# Shaping a minibinder against Pcc1

The surface that this minibinder covers on Pcc1, a transcription factor from Methanomicrobiales, has two parts. One is an exposed β-strand edge, whose backbone offers hydrogen bonds to a partner strand. The other is a neighbouring helical face, where leucines and a valine lie among arginines and asparagines. All structures and binding effects described here were predicted by computation, and none was measured in an experiment.

Target sequence: MSSPLRMPYEAVFEFKTPMAVRIFESVVPESEDMGRSFASVKLEGENRISLFVQAEDVSALRAALNTWLRLINIADEMQEVVNP

Starting binder, 93 residues: EDALAALRYAVRAGEEASSDPNADVVVDAGPGSNPFGVRVRVEIRRLASNIVRIRIVFIDDDDGGDEEEIIETLRLPPGSRNSLEVLRRFFLN

Predicted structure:
């Protein structure tokens, strides 16, 4: 058992998309511990990205979610530019 | 799809669909009534008093187009109560 009790706020974001592999490869170098929060991203099959976030409080969770969802959005937009 | 835009839309649609901030919500919006240009189905469900899930399905054409799907599950500490107001703080603030 790791430290989920210290970080009682959790969120799971799942995004089913044909672009999942490309988005995952763009964001995986950004995975890291943010001090008051922890985040990991997984690729499930070829069509689904899963982001798991834990945080100490609601502000840390919201900040981590906004950061990661922006990264995913930017990665998704870059795929659209390449494939006009 | 912009994931934050989709989650913001889902929370706003849920608030407009129900006056009870604790009720489960299902909204089905056609291409002309949402900002995404495709049919969108939103489900907001309380899985427990402290767990809420938003599911968003984008349906592009009835003739076999692949669907995109976003699911956000929020778990608050035990004893917390989830509501649409909590989702508003997360995504609309």

In the starting model, the binder's fourth strand paired with target residues E10, V12, E14 and K16, and the following loop rested on target P8 and Y9. The binder's N-terminus and first helix met target F13, L69, R70, N73 and D76, while its second helix covered target V58, L61, R62 and L65. Each mutant was compared with the reference, the best design up to that point, which was initially the starting binder.

Mutant 1. I70W/R75E changed two residues of the binder's fourth strand. I70 had lain against target F13 and F15, and R75 had formed both a backbone hydrogen bond and a salt bridge with target E10. Predicted binding was far weaker, and the reference was kept. The mutant could not be placed reliably on the target. Tryptophan may have crowded the phenylalanines, or glutamate may have repelled target E10, but the two effects could not be separated.

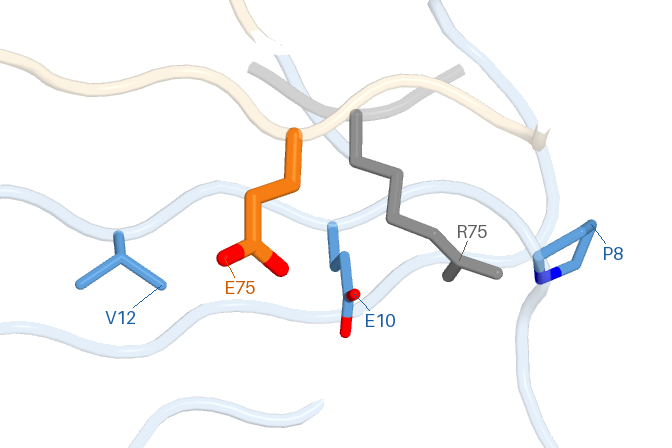
Binder replacement R75E beside target P8, E10 and V12, with the old side chain in gray, the new one in orange and target residues in blue. The close-ups each come from a single predicted structure, whose polar contacts are dashed; only those that persist from model to model count as bonds in the text.

Mutant 2. L76I altered the loop after the fourth strand, where the binder's leucine rested on target Y9. Predicted affinity fell, so leucine stayed. Isoleucine still touched Y9, while elsewhere binder F91 gained contact with target L69 and binder R89 lost a backbone hydrogen bond to target R62. Branching closer to the backbone may have suited this loop less well and shifted the binder's seating.

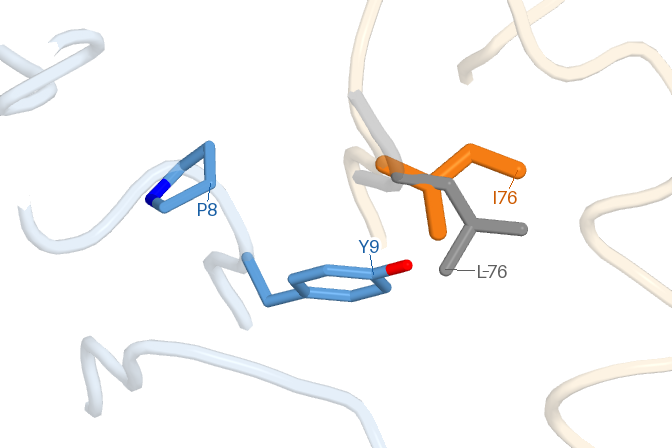
Binder replacement L76I beside target P8 and Y9.

Mutant 3. E68S/R75Y replaced charged residues at either end of the pairing strand: E68, hydrogen-bonded to target T17, and R75, the salt-bridge partner of target E10. The pair was predicted to diminish binding greatly and was set aside. Serine only grazed target K16. Tyrosine preserved the backbone bond and packing with E10 but could not supply the salt bridge, and binder E1 lost its backbone hydrogen bond to target D76. The missing charge pair was a plausible contributor, although it was not tested alone.

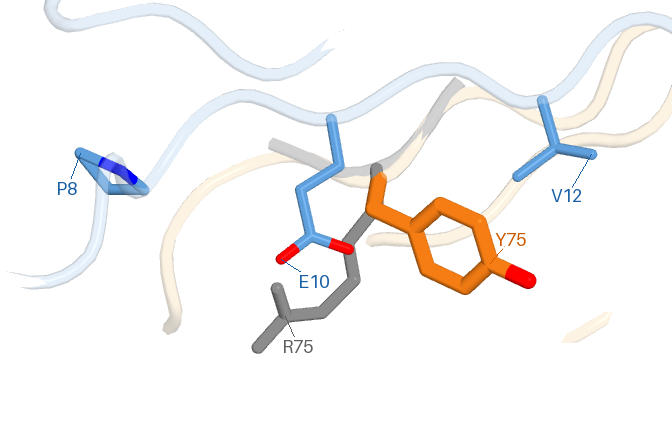
Binder replacement R75Y with target P8, E10 and V12.

Mutant 4. E1H/P77M changed the binder's first residue, which made a backbone hydrogen bond to target D76, and the loop proline lying on target P8 and Y9. Predicted affinity fell sharply, and neither replacement was kept. Histidine merely brushed target N73 and D76, whereas methionine retained both of the proline's partners. The cost may have come from the lost hydrogen bond, from loosening a loop that proline had restrained, or from both.

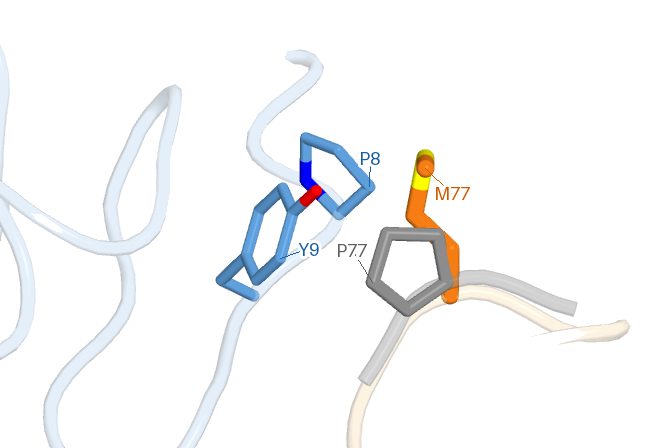
Binder replacement P77M next to target P8 and Y9.

Mutant 5. I71H/P77M combined the same loop replacement, over target P8 and Y9, with one in the middle of the fourth strand. There I71 had paired its backbone with target E14 and packed against that residue. Predicted binding was much weaker, leaving the reference in place. No dependable model of the complex emerged. Isoleucine favors an extended backbone more than histidine does, so a less stable strand may have added to any cost of removing the proline.

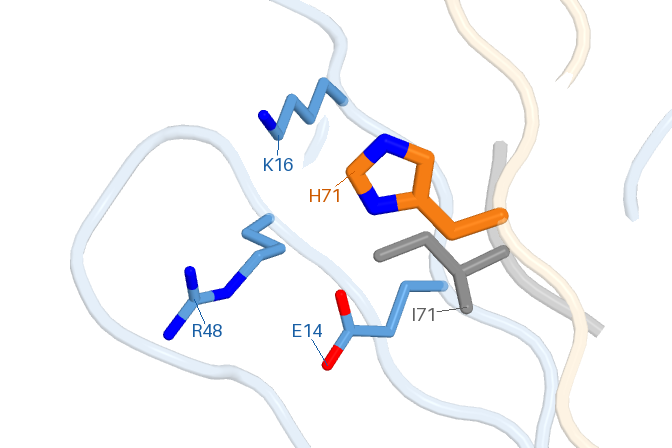
Binder replacement I71H with target E14, K16 and R48.

Mutant 6. E68R/L76E reversed the charge of the strand residue bonded to target T17 and put an acid in place of the loop leucine on target Y9. The combination was expected to reduce affinity and was dropped. Arginine exchanged the T17 bond for a salt bridge with target D76, which lost its hydrogen bond to binder E1. Glutamate still lay against Y9, but a carboxylate was probably a poorer partner than leucine for an aromatic ring. The new salt bridge did not ensure a net gain.

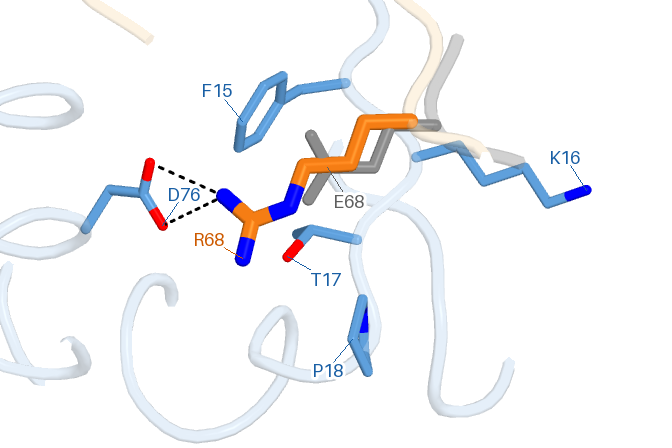
Binder replacement E68R among target F15, K16, T17, P18 and D76.

Mutant 7. I70R/L74F replaced two aliphatic residues of the fourth strand, the first touching target F13 and F15 and the second target A11. Predicted affinity fell steeply, and the reference stood. The binding arrangement was too uncertain for contacts to be assigned. Burying a charge beside two phenylalanines could have been costly, as could fitting a larger ring into the leucine's space.

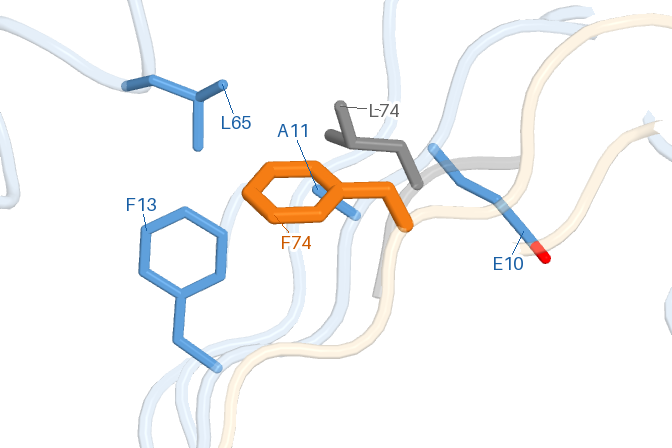
Binder replacement L74F with target E10, A11, F13 and L65.

Mutant 8. R75Y/P77E removed both the strand arginine paired with target E10 and the loop proline on target P8 and Y9. This mutant was predicted to bind far more weakly and was not carried forward. It had no reliable modelled position on the target. Losing a positive charge and adding a negative one near E10 may have been unfavorable, and the loop may also have become more flexible.

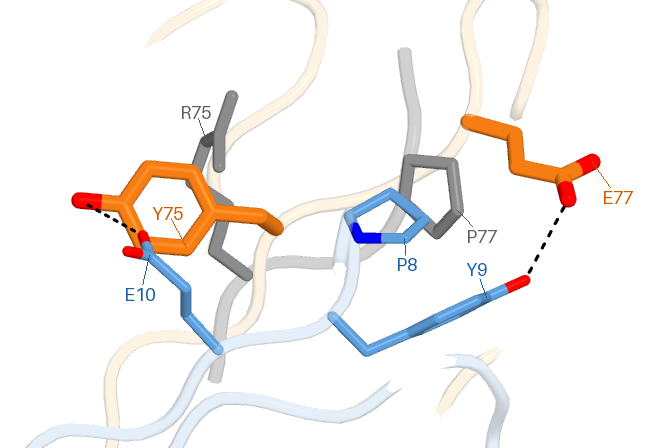
Binder replacements R75Y/P77E beside target P8, Y9 and E10.

Mutant 9. D2N/P77R neutralized an aspartate in the binder's N-terminal loop, which touched target N73, and put arginine at the proline position over target P8 and Y9. The replacements were expected to reduce affinity greatly, and both were discarded. With no trustworthy model of the complex, contacts could not explain the result, though loss of the proline's rigidity was again a candidate.

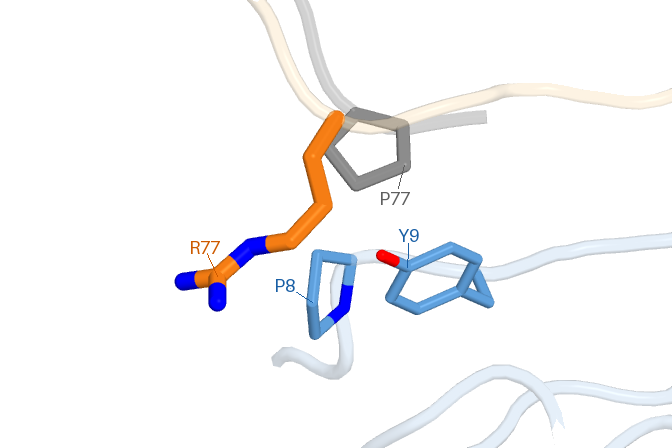
Binder replacement P77R near target P8 and Y9.

Mutant 10. L74F was now made alone, at the strand position facing target A11. Predicted binding was far weaker, so leucine was retained. Phenylalanine still touched A11, but backbone hydrogen bonds disappeared between binder E1 and target D76 and between binder R89 and target R62. Losses at such separate sites suggested that the bulky ring disturbed the fit of the whole binder. This replacement could have sufficed to explain mutant 7, leaving the effect of I70R unknown.

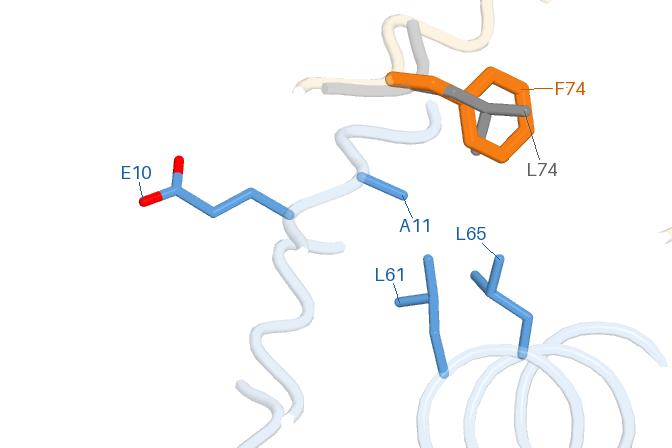
Binder replacement L74F among target E10, A11, L61 and L65.

Mutant 11. D2E/P77K lengthened the acidic side chain beside target N73 and substituted lysine for the proline on target P8 and Y9. Predicted affinity fell markedly, and the reference was unchanged. The mutant's placement was uncertain. Methionine, glutamate, arginine and lysine at binder position 77 had now all accompanied large losses, which pointed to a need for proline, although each had come with a second replacement.

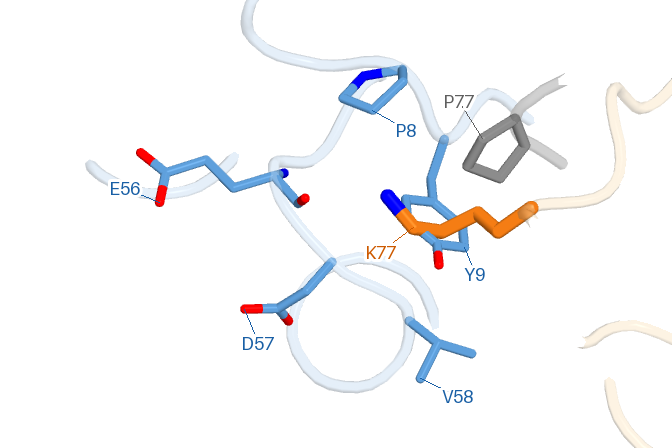
Binder replacement P77K, with the mutant laid onto the reference's pose, near target P8, Y9, E56, D57 and V58.

Mutant 12. F90L trimmed a residue of the binder's second helix that lay against target V58, L61, R62 and L65 and made a backbone hydrogen bond to R62. Predicted binding was stronger, and this mutant became the reference. Leucine kept the packing with L61, R62 and L65, although the backbone bonds to R62 from binder positions 89 and 90 were lost. Binder V86 and R89 now reached target V58, and binder F91 reached target F13. The smaller side chain probably let neighbouring residues settle against the target.

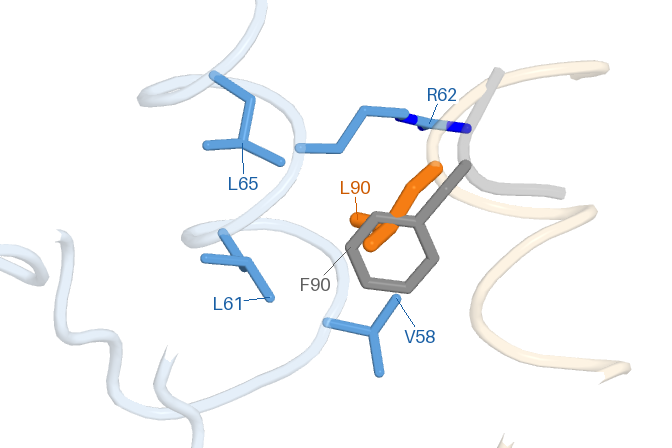
Binder replacement F90L with target V58, L61, R62 and L65.

Mutant 13. E1P/R89Y was made on the new reference, in which terminal E1 only skimmed target N73, D76 and E80, and R89 in the second helix touched target V58. The pair was predicted to boost binding, and both replacements were carried forward. Proline remained at the fringe of N73 and D76, while tyrosine spread across target V58, S59 and R62. Binder E68 gained packing with target T17, and binder V86 left V58. The ring's broader contact was a likely reason, but a contribution from proline could not be excluded.

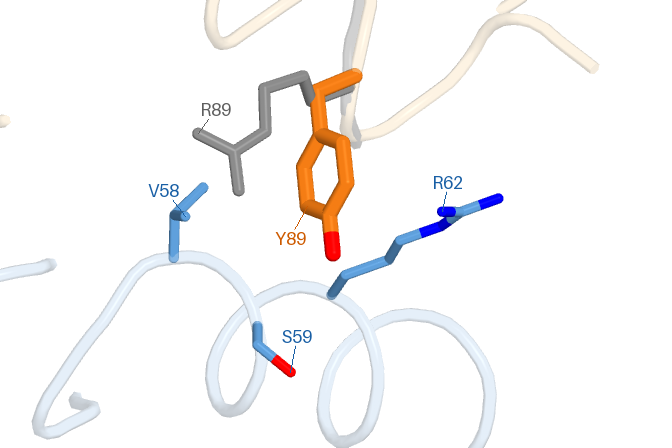
Binder replacement R89Y beside target V58, S59 and R62.

Mutant 14. P1A/E68Q changed the terminal proline, in faint contact with target N73 and D76, and the strand glutamate that hydrogen-bonded to target T17 and lay against T17 and P18. Predicted affinity was essentially unchanged, so the reference was kept. Alanine was as peripheral as proline, and glutamine made only glancing contact with target K16, T17 and P18. Unless the two effects cancelled, neither the proline ring nor the T17 hydrogen bond contributed much.

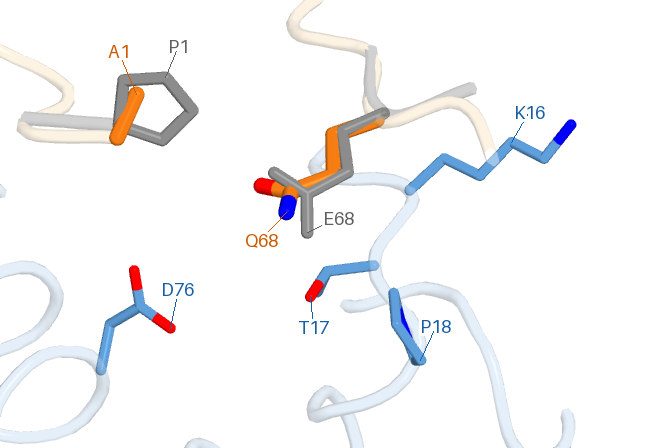
Binder replacements P1A/E68Q with target K16, T17, P18 and D76.

Mutant 15. A3P/E72L altered the start of the first helix, where A3 scarcely reached target F15, L69 and N73, and the fourth strand, where E72 rested on target F13. Predicted affinity rose, making this mutant the reference. Proline packed against target F13, L69 and N73, and leucine kept the F13 contact. Binder P1 and E68 gained target F15, and binder I70 regained F13, while binder E68 left target P18 and binder F91 left F13. A more nonpolar cover over the target's phenylalanines probably helped, though neither replacement could be credited alone.

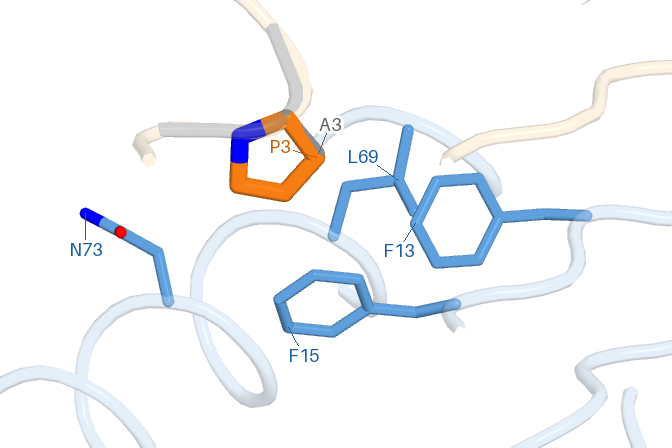
Binder replacement A3P among target F13, F15, L69 and N73.

Mutant 16. D2N/Y89I replaced the aspartate on target N73 and the helical tyrosine, which by now covered target V58, S59 and R62 and made a backbone hydrogen bond to R62. Predicted binding stayed about the same, and the reference was retained. Asparagine still touched N73. Isoleucine contacted only V58, but binder V86 returned to that residue as well, so two aliphatic side chains may have compensated for the missing ring.

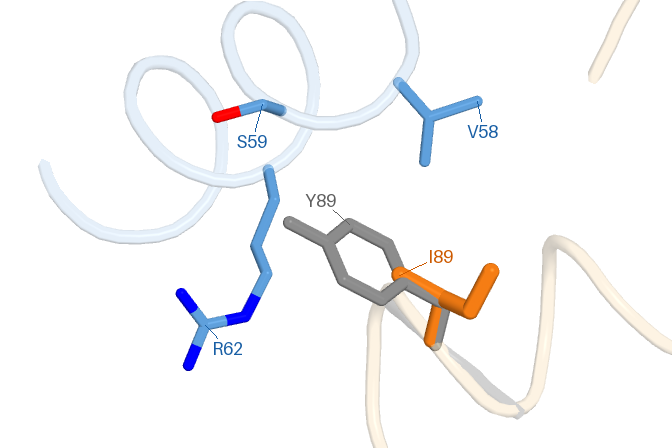
Binder replacement Y89I next to target V58, S59 and R62.

Mutant 17. P3I exchanged the first-helix proline lying against target F13, L69 and N73. Expected affinity held roughly level, and proline stayed. Isoleucine kept those contacts and added target F15 and I72, along with a backbone hydrogen bond to N73. However, binder D2 lost target N73 and binder L7 lost target F13. The gains and losses may have balanced, suggesting that this position needed nonpolar bulk more than proline's particular geometry.

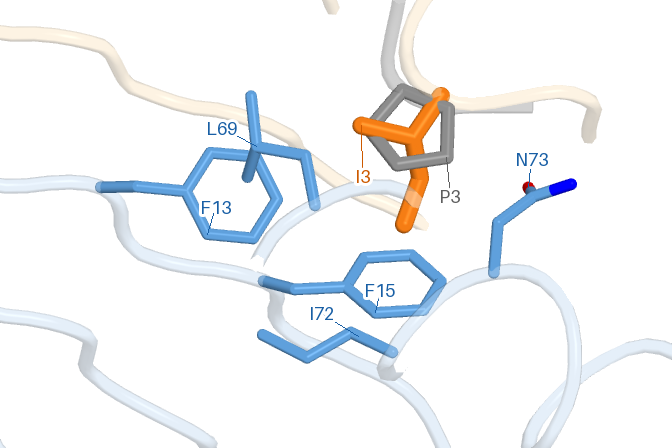
Binder replacement P3I with target F13, F15, L69, I72 and N73.

The best design overall was mutant 15, which carried E1P/A3P/E72L/R89Y/F90L. Its predicted binding was far stronger than that of the starting binder, and its interface was modelled with confidence.

Final sequence: PDPLAALRYAVRAGEEASSDPNADVVVDAGPGSNPFGVRVRVEIRRLASNIVRIRIVFIDDDDGGDEEEIILTLRLPPGSRNSLEVLRYLFLN

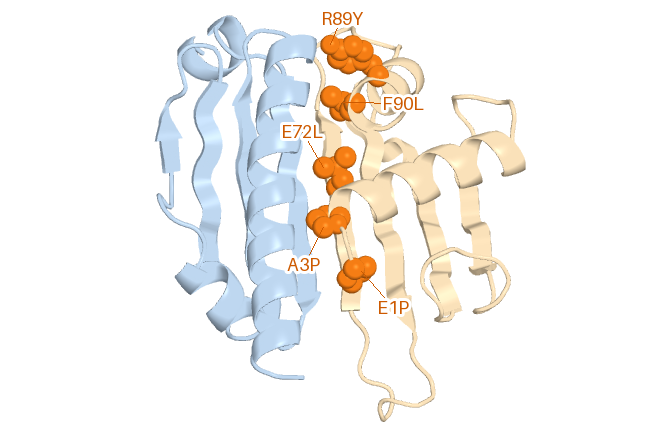
The whole final complex, with the target in pale blue, the binder in pale orange and side chains that differ from the start as orange spheres.

For this surface of Pcc1, the predictions favored a binder strand that paired through E69, I71, T73 and R75 with target K16, E14, V12 and E10, flanked by salt bridges from binder E69 to target R48 and from binder R75 to target E10. They favored nonpolar side chains around target F13, F15 and L69: proline or isoleucine at binder position 3, supported by L4, L7, I70 and L72. On the target's helical face, leucine suited binder position 90 better than phenylalanine, and position 89 accommodated tyrosine or isoleucine. Binder L76 and P77 remained the preferred cover for target Y9 and P8, whereas binder positions 1, 2 and 68 appeared to tolerate mild changes.

The clearest replacements to avoid, each tested alone, were phenylalanine at binder position 74 and isoleucine at 76. With less certainty, because the evidence came from paired replacements, the predictions also disfavored removing binder R75 or P77, putting a charge at 76, and exchanging the strand isoleucines at 70 and 71 for bulky or polar residues.